An aspartate on a helix of bacterial glutaredoxin lies where the heavy and light chains of an antibody Fv meet this target, offering its charge to a light-chain lysine and its backbone to a heavy-chain loop.

Target sequence: MAANIEIYTWSTCPFCIRAKALLDKKQAEYQEYTIDGDDVEREKMAKRANGRRSLPQIFIKDQHIGGCDDLYELEDQGKLDQLLEV

Starting Fv: VH: QVQLVESGGGVVRPGRSLRLSCAASGFDVGAYPMNWVRQAPGKGLEWVAYISEDIGLIYYRDSVKGRFTISRDDSKNTLYLQMNSLRTEDTAVYYCARGTVIELPFGDDVSVMGVWGLGTTVTVSS VL: DIVMTQSPLSLSVTPGEPASISCRSSQSLVNSAGYNKLDWYLQKPGHSPQLLIYLASNRYSGVPDRFSGSGSGTEYTLKISRVEAEDVGVYYCMQSRSASRTFGQGTKLEIK

Predicted structure:
Amino acid sequence: MAANIEIYTWSTCPFCIRAKALLDKKQAEYQEYTIDGDDVEREKMAKRANGRRSLPQIFIKDQHIGGCDDLYELEDQGKLDQLLEV
Amino acid sequence: QVQLVESGGGVVRPGRSLRLSCAASGFDVGAYPMNWVRQAPGKGLEWVAYISEDIGLIYYRDSVKGRFTISRDDSKNTLYLQMNSLRTEDTAVYYCARGTVIELPFGDDVSVMGVWGLGTTVTVSS
Amino acid sequence: DIVMTQSPLSLSVTPGEPASISCRSSQSLVNSAGYNKLDWYLQKPGHSPQLLIYLASNRYSGVPDRFSGSGSGTEYTLKISRVEAEDVGVYYCMQSRSASRTFGQGTKLEIK
């Protein structure tokens, strides 16, 4: 099966939309947490994201990947497909 | 405060090995991307190696692949560069540099080499 | 590897006058997410490098506003609107578009 993928988002965030577009292109199944205005959920995210508070934040197999730039870096270097496999 | 201190440099003959250390303080070394950058005497900057936070993706410049190994030890909060089969062209000051996270105005973040150590000198000569 | 070419390699400037340094890459530095993966560094005499500009045009924390960056694709420029004595050193551009990061040759800035 597919790797466990989680993404924290705001509903109108352009980088969140862009990050999801890449995951969708890979036909990846991911759990999205849309956290607009939810400071408690943002703090939970930040704890897992090495202190980062910007959106999006992406986790694959419970490991912090980073945001949109980080996800696309993995794709550009040919590393994303391997991480998406179980 | 945030600080990087390199050590382990020295004078060695070609073919020998050295291990450089970069002791981090003020942050967890595993939580940030880390780099080694070198500078030969009188020359420009040359990137050597990179290790990402958490998952530990590693990249090397072509001229050191197979000879150098970047790694970190989270329990000692230290970044390492194991340099094997050293050559005279590896002679340089070696800096460690931490990725600093910058939040962008419209969302997302990027990591840039914002924190640098003072460097440690490696001389490879016969 | 992406080759980074700086121009000029040496620059001598009267204090208070502007300076301009260009950096050309052998291929586009725009990544798939749309970022210009080009940074500028200054190495003052006897010091380790310090970041000035990231993503082509953004000043790093603590960098005076007389420093500005511009450009996209394969051509980038660092400008200093009024050079001060503390600006002496060697300026490097660096690309992070590829996994194998590369620096330009450096541009030495001196005061006349």
């Amino acid at each position: 099966m597919a790797a466990n993928i989680e993404i924290y988002t705001w509903s109108t965030c352009p980088f969140c939309i862009r990050a999801k577009a890449l995951l969708d292109k890979k036909q990846a199944e991911y759990q999205e947490y849309t956290i607009d205005g939810d400071d408690v959920e943002r703090e939970k995210m930040a704890k897992r994201a090495n202190g980062r508070r910007s959106l999006p934040q992406i986790f694959i197999k419970d490991q912090h990947i980073g945001g949109c730039d980080d996800l696309y870096e993995l794709e550009d270097q040919g590393k994303l497909d391997q991480l998406l496999e179980v | 405060q945030v600080q990087l201190v390199e050590s382990g440099g020295g004078v060695v003959r070609p073919g020998r090995s050295l291990r450089l250390s970069c002791a981090a303080s003020g942050f967890d070394v595993g939580a940030y991307p880390m780099n080694w950058v070198r500078q030969a005497p009188g020359k420009g900057l040359e990137w050597v190696a990179y290790i990402s936070e958490d998952i530990g993706l590693i990249y090397y410049r072509d001229s050191v692949k197979g000879r150098f190994t970047i790694s970190r030890d989270d329990s000692k909060n230290t970044l390492y560069l194991q340099m094997n089969s050293l050559r005279t062209e590896d002679t340089a000051v070696y800096y460690c540099a931490r990725g600093t996270v910058i939040e962008l105005p419209f969302g997302d973040d990027v990591s840039v080499m914002g924190v640098w150590g003072l460097g440690t000198t490696v001389t490879v000569s016969s | 590897d992406i080759v980074m070419t700086q121009s000029p390699l040496s620059l001598s400037v009267t204090p208070g006058e502007p300076a301009s340094i260009s950096c050309r890459s052998s291929q586009s530095l725009v990544n798939s997410a749309g970022y210009n993966k080009l940074d500028w560094y200054l190495q003052k005499p006897g010091h380790s490098p310090q970041l000035l500009i990231y993503l082509a045009s953004n000043r790093y924390s603590g960098v005076p506003d007389r420093f500005s960056g511009s450009g996209s694709g394969t051509e980038y420029t660092l400008k200093i609107s009024r050079v001060e004595a503390e600006d002496v050193g060697v300026y490097y551009c660096m690309q992070s578009r590829s996994a194998s990061r590369t620096f330009g040759q450096g541009t030495k800035l001196e005061i006349k």

Every structure and binding effect here is computed rather than measured. Numbering runs sequentially along each chain, not by an antibody scheme. Each mutant is compared with the parent sequence, the best design so far.

## Mutant 1

Problem: Heavy Asp54 hydrogen-bonds to target Asn50. Is tyrosine in place of Asp54 likely to gain or lose affinity?

Solution: It is predicted to lose affinity and is set aside. Tyrosine keeps the hydrogen bond and rests against Asn50, but heavy Ala31 loses its contact there, suggesting that the ring crowds this corner.

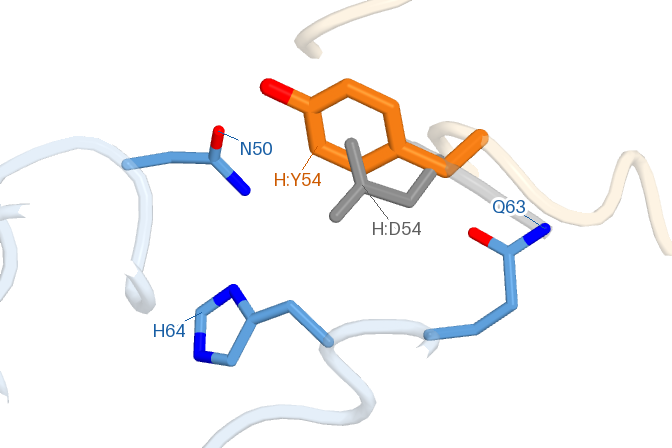
Tyrosine (orange) in place of heavy Asp54 (gray), with target Asn50, Gln63 and His64 (blue). Dashes in these pictures mark polar contacts in a single prediction; only those that persist from model to model count as bonds in the text.

## Mutant 2

Problem: Heavy Ile55 touches target Gln63 and Ile65. Heavy Asp109, near target Asp70, pairs with Arg52 and hydrogen-bonds to Ser54 and Gln57. Do leucine in place of Ile55 and proline in place of Asp109 hurt binding?

Solution: Yes, predicted binding suffers badly, and the parent sequence stays. No reliable bound structure emerges. Proline removes a carboxylate and constrains the backbone, a plausible cause, but neither mutation is tested alone.

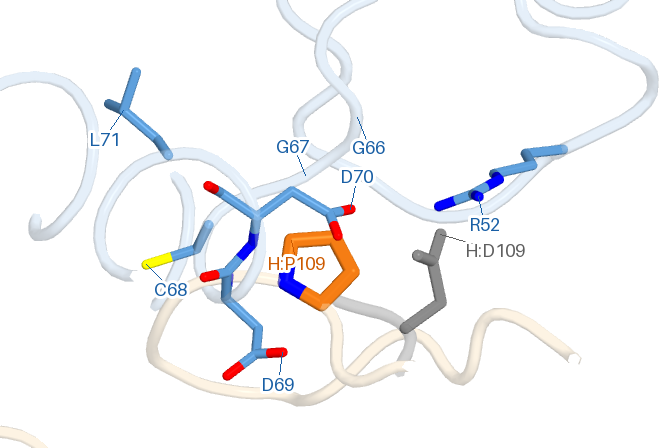
Proline in place of heavy Asp109, overlaid on the parent's pose, with target Arg52 and Gly66 through Leu71.

## Mutant 3

Problem: Heavy Asp108 touches target Phe15 and Cys68 and hydrogen-bonds to the backbone of Leu55, Cys68 and Asp69. Light Arg101 grazes target Glu73. Are glutamate in place of Asp108 and isoleucine in place of Arg101 bad news?

Solution: Yes, very bad news for predicted binding, and both are dropped. The Fv cannot be placed with confidence. Glutamate may overshoot a site sized for aspartate, though losing the arginine could also matter.

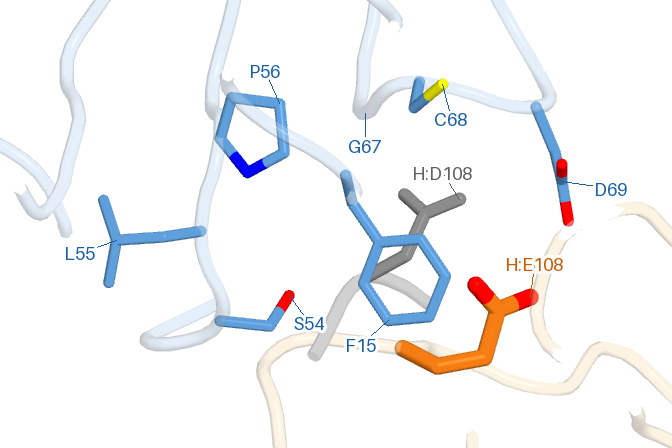
Glutamate in place of heavy Asp108, with target Phe15, Leu55, Cys68 and Asp69.

## Mutant 4

Problem: Light Ala33 touches target Tyr72, and its backbone hydrogen-bonds to target Arg18. How would leucine in place of Ala33 change engagement?

Solution: It greatly strengthens modelled engagement and joins the parent sequence. Leucine nestles against target Arg18, Cys68, Asp69 and Tyr72, probably burying surface that a methyl group cannot reach. Light Ser32 takes over the backbone bond to Arg18, giving up contact with Tyr72 and a hydrogen bond to target Asp76. Heavy Asp54 also gains contacts with target His64.

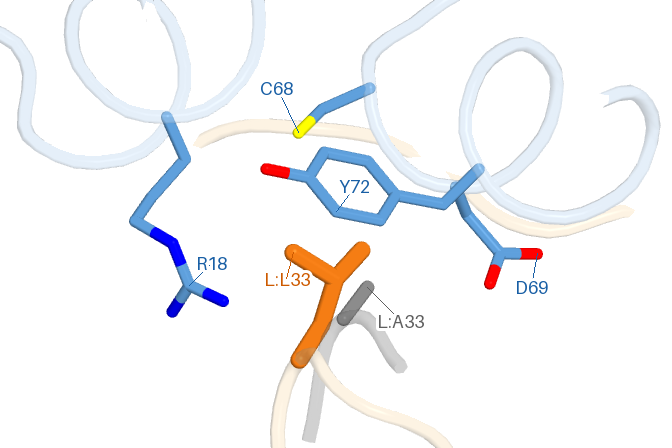
Leucine in place of light Ala33, with target Arg18, Cys68, Asp69 and Tyr72.

## Mutant 5

Problem: Light Ser98 just brushes target Gln77. Does aspartate in place of Ser98 raise, lower or preserve binding?

Solution: It preserves predicted binding, and serine stays. Aspartate is equally peripheral, so its charge probably has little to act on.

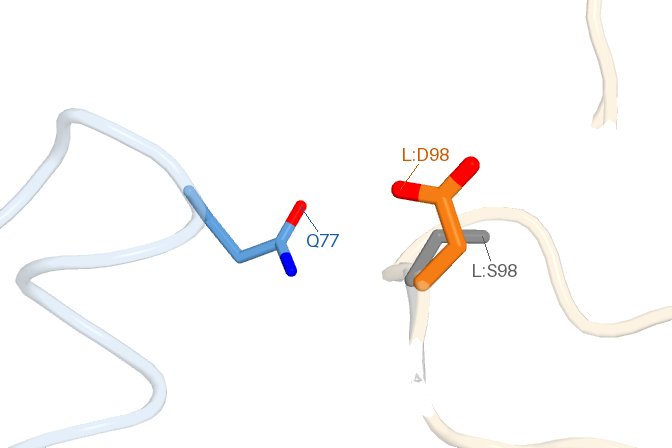
Aspartate in place of light Ser98, with target Gln77.

## Mutant 6

Problem: Heavy Asp54 now leans on target His64, hydrogen-bonding to its backbone and to target Asn50. Is glycine in place of Asp54 likely to gain or lose affinity?

Solution: Likely neither; predicted affinity holds, and aspartate stays. Glycine only skims target Gln63 and His64, while heavy Glu103 gains a bond to the target Arg53 backbone. Position 54 seems to tolerate losing its side chain better than acquiring a bulky ring.

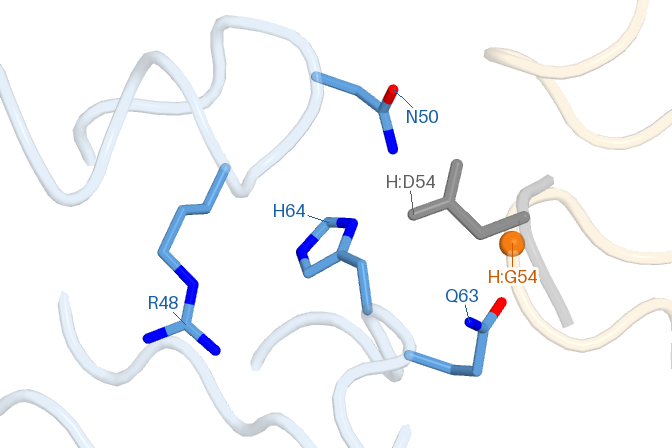
Glycine in place of heavy Asp54, with target Arg48, Asn50, Gln63 and His64.

## Mutant 7

Problem: Heavy Glu53 forms a salt bridge with target Arg52. Before it goes on the order sheet, does tryptophan in place of Glu53 hurt binding?

Solution: No, it is predicted to help and is carried forward. Tryptophan lies against target Arg52, His64, Ile65 and Asp70 and hydrogen-bonds to the side chain and backbone of His64. These contacts, and perhaps less negative charge near Asp70, appear to outweigh losing the salt bridge and some packing by heavy Asp54 and Tyr59.

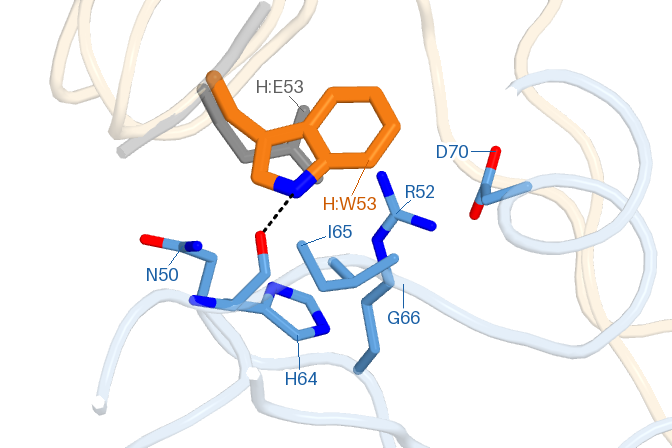
Tryptophan in place of heavy Glu53, with target Arg52, His64, Ile65 and Asp70.

## Mutant 8

Problem: Heavy Pro33 makes no lasting target contact, while heavy Trp53 covers target Arg52, His64, Ile65 and Asp70. Are lysine in place of Pro33 and histidine in place of Trp53 bad news?

Solution: No, they are good news for predicted binding, and both enter the parent sequence. Lysine forms salt bridges with target Asp70 and Glu73. Histidine touches His64 and hydrogen-bonds to the His64 and Ile65 backbone, while heavy Tyr50 and Tyr59 gain bonds to target Gln77. The smaller ring may let lysine reach the acids, but the mutations' contributions cannot be separated.

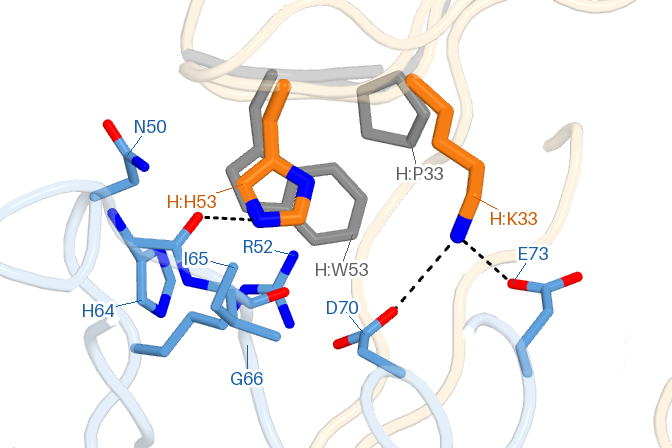
Lysine in place of heavy Pro33 and histidine in place of heavy Trp53, with target His64, Ile65, Asp70 and Glu73.

## Mutant 9

Problem: Heavy Val110 rests on target Asp69. How would isoleucine in place of Val110 change engagement?

Solution: Modelled engagement is essentially unchanged, and valine stays. Isoleucine meets the same residue, so its extra carbon apparently adds little.

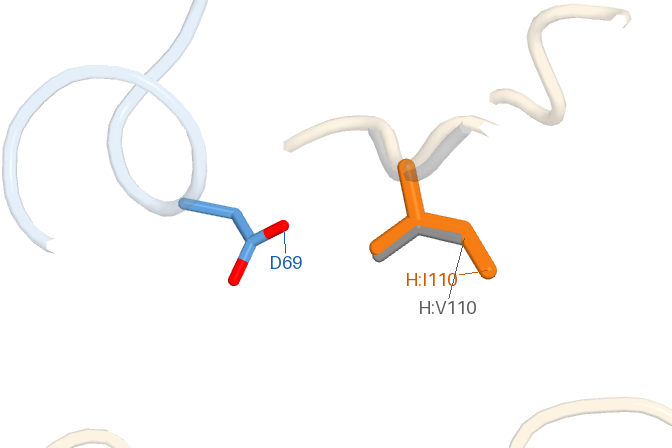
Isoleucine in place of heavy Val110, with target Asp69.

## Mutant 10

Problem: Light Ala99 touches target Gln77. Does isoleucine in place of Ala99 raise, lower or preserve binding?

Solution: It preserves predicted binding and is not adopted. Isoleucine still reaches only Gln77, a polar partner that probably offers little reward for hydrophobic bulk.

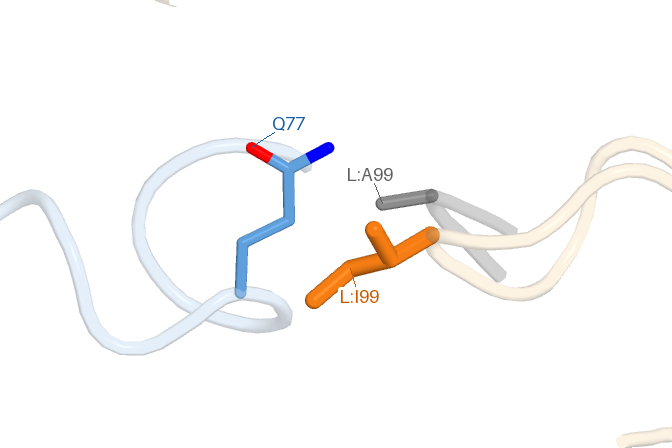
Isoleucine in place of light Ala99, with target Gln77.

## Mutant 11

Problem: Heavy Asp109 still engages target Arg52, Ser54 and Gln57, close to the like-charged Asp70. Is glutamate in place of Asp109 likely to gain or lose affinity?

Solution: Likely neither; computed affinity holds, and aspartate stays. Glutamate keeps the same partners, suggesting that either length can deliver the carboxylate. The heavy Ala31 backbone gains a bond to Arg52, while heavy Lys33 lets go of target Glu73, and heavy Tyr50 of target Gln77.

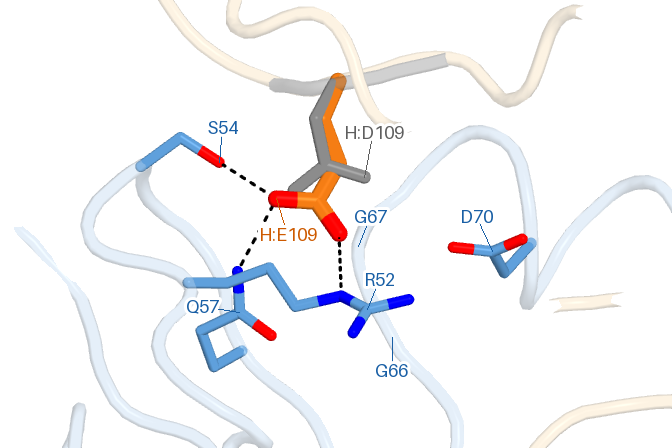
Glutamate in place of heavy Asp109, with target Arg52, Ser54, Gln57 and Asp70.

## Mutant 12

Problem: Heavy Ile55 touches target Gln63 and Leu83. Heavy Tyr59 lies against target Gln77 and Lys79, hydrogen-bonding to the former. Do valine in place of Ile55 and phenylalanine in place of Tyr59 hurt binding?

Solution: No, the pair is predicted to be essentially neutral, and the parent sequence stands. Valine no longer reaches Leu83, and phenylalanine keeps the packing without the hydrogen bond. Neither lost contact appears essential.

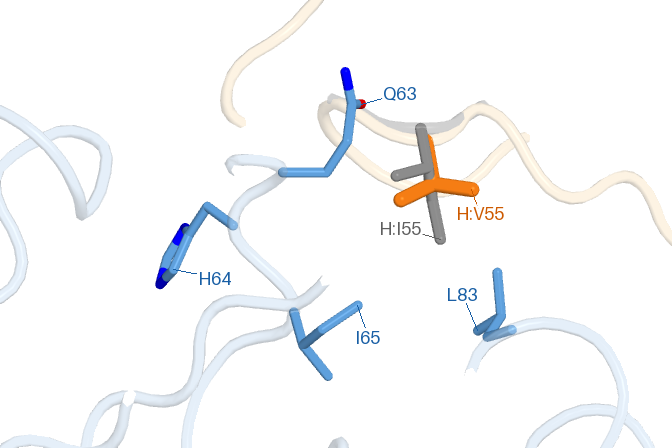
Valine in place of heavy Ile55, with target Gln63, His64, Ile65 and Leu83.

## Mutant 13

Problem: Light Leu33 sits against target Arg18, Cys68, Asp69 and Tyr72. Is isoleucine in place of Leu33 bad news?

Solution: No, it is neither good nor bad for predicted binding, and leucine stays. Isoleucine trades Arg18 for target Phe15, and light Ser32 regains Tyr72. Hydrophobic volume seems to count for more than branching.

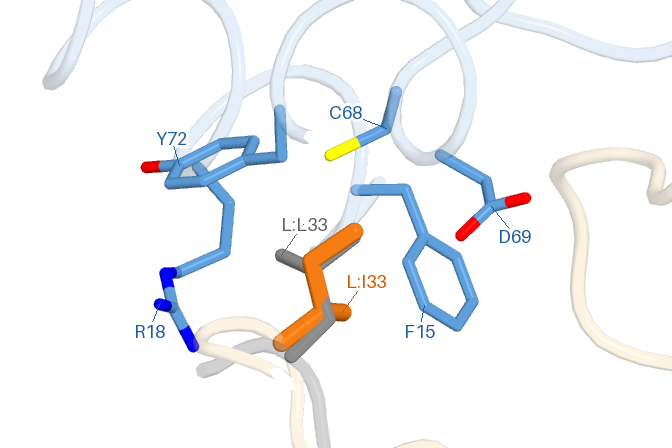
Isoleucine in place of light Leu33, with target Phe15, Arg18, Cys68, Asp69 and Tyr72.

## Mutant 14

Problem: Heavy Gly107 grazes target Phe15 and Leu55. How would tyrosine in place of Gly107 change engagement?

Solution: It sharply weakens modelled engagement, so glycine stays. Tyrosine reaches target Trp10 and Cys13, while heavy Glu103 loses its packing against target Arg53. These contacts hardly explain so large a drop. The loop may need glycine's small size or backbone freedom to seat heavy Asp108.

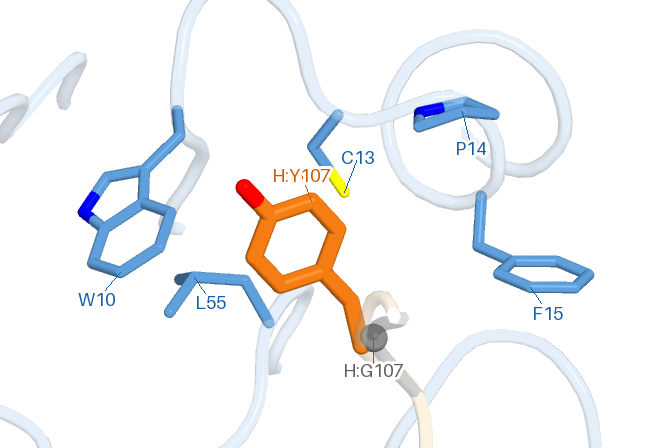
Tyrosine in place of heavy Gly107, with target Trp10, Cys13, Phe15 and Leu55.

## Mutant 15

Problem: Heavy Val101 leans on target Arg52. Does isoleucine in place of Val101 raise, lower or preserve binding?

Solution: It preserves predicted binding, and valine stays. Isoleucine appears to serve equally well against Arg52. Heavy Lys33 loses its bridge to target Asp70 without evident cost, so its bridge to Glu73 may suffice.

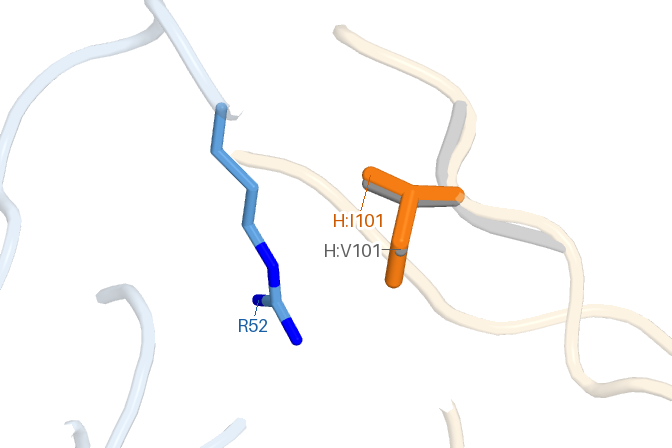
Isoleucine in place of heavy Val101, with target Arg52.

## What the predictions favor

The best design carries light Leu33, heavy Lys33 and heavy His53. It is predicted to bind far better than the start, through a confidently modelled interface.

Final Fv: VH: QVQLVESGGGVVRPGRSLRLSCAASGFDVGAYKMNWVRQAPGKGLEWVAYISHDIGLIYYRDSVKGRFTISRDDSKNTLYLQMNSLRTEDTAVYYCARGTVIELPFGDDVSVMGVWGLGTTVTVSS VL: DIVMTQSPLSLSVTPGEPASISCRSSQSLVNSLGYNKLDWYLQKPGHSPQLLIYLASNRYSGVPDRFSGSGSGTEYTLKISRVEAEDVGVYYCMQSRSASRTFGQGTKLEIK

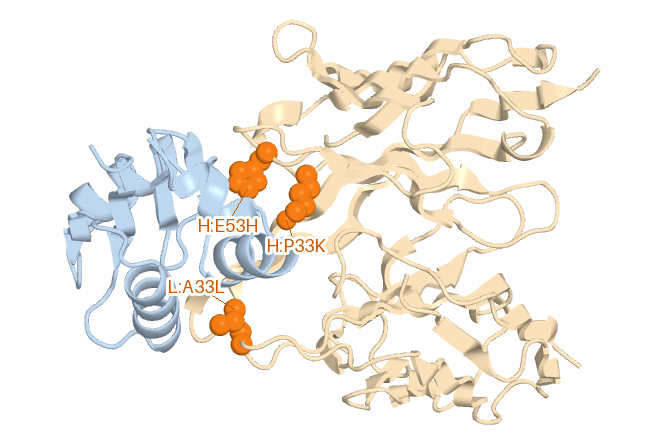
The final complex, with the target pale blue, the binder pale orange and side chains that differ from the start as orange spheres.

The predictions favor leucine or isoleucine at light 33, covering target Cys68, Asp69 and Tyr72. At heavy 53 they favor a ring that hydrogen-bonds to the target strand at His64, with the best result from histidine combined with heavy Lys33 facing target Asp70 and Glu73. Light Lys37 and Arg97 likewise meet target acids, Asp69 and Asp76, though neither position is varied.

In the heavy CDR3 loop, they support keeping Gly107, Asp108 against the target backbone, and either acid at 109 facing target Arg52. Tyrosine is best avoided at heavy 54 and 107. Glutamate at heavy 108 and proline at heavy 109 are suspect, although each is seen only alongside another mutation. Extra aliphatic bulk at heavy 101, heavy 110 or light 99 reaches no new partner and brings no predicted gain.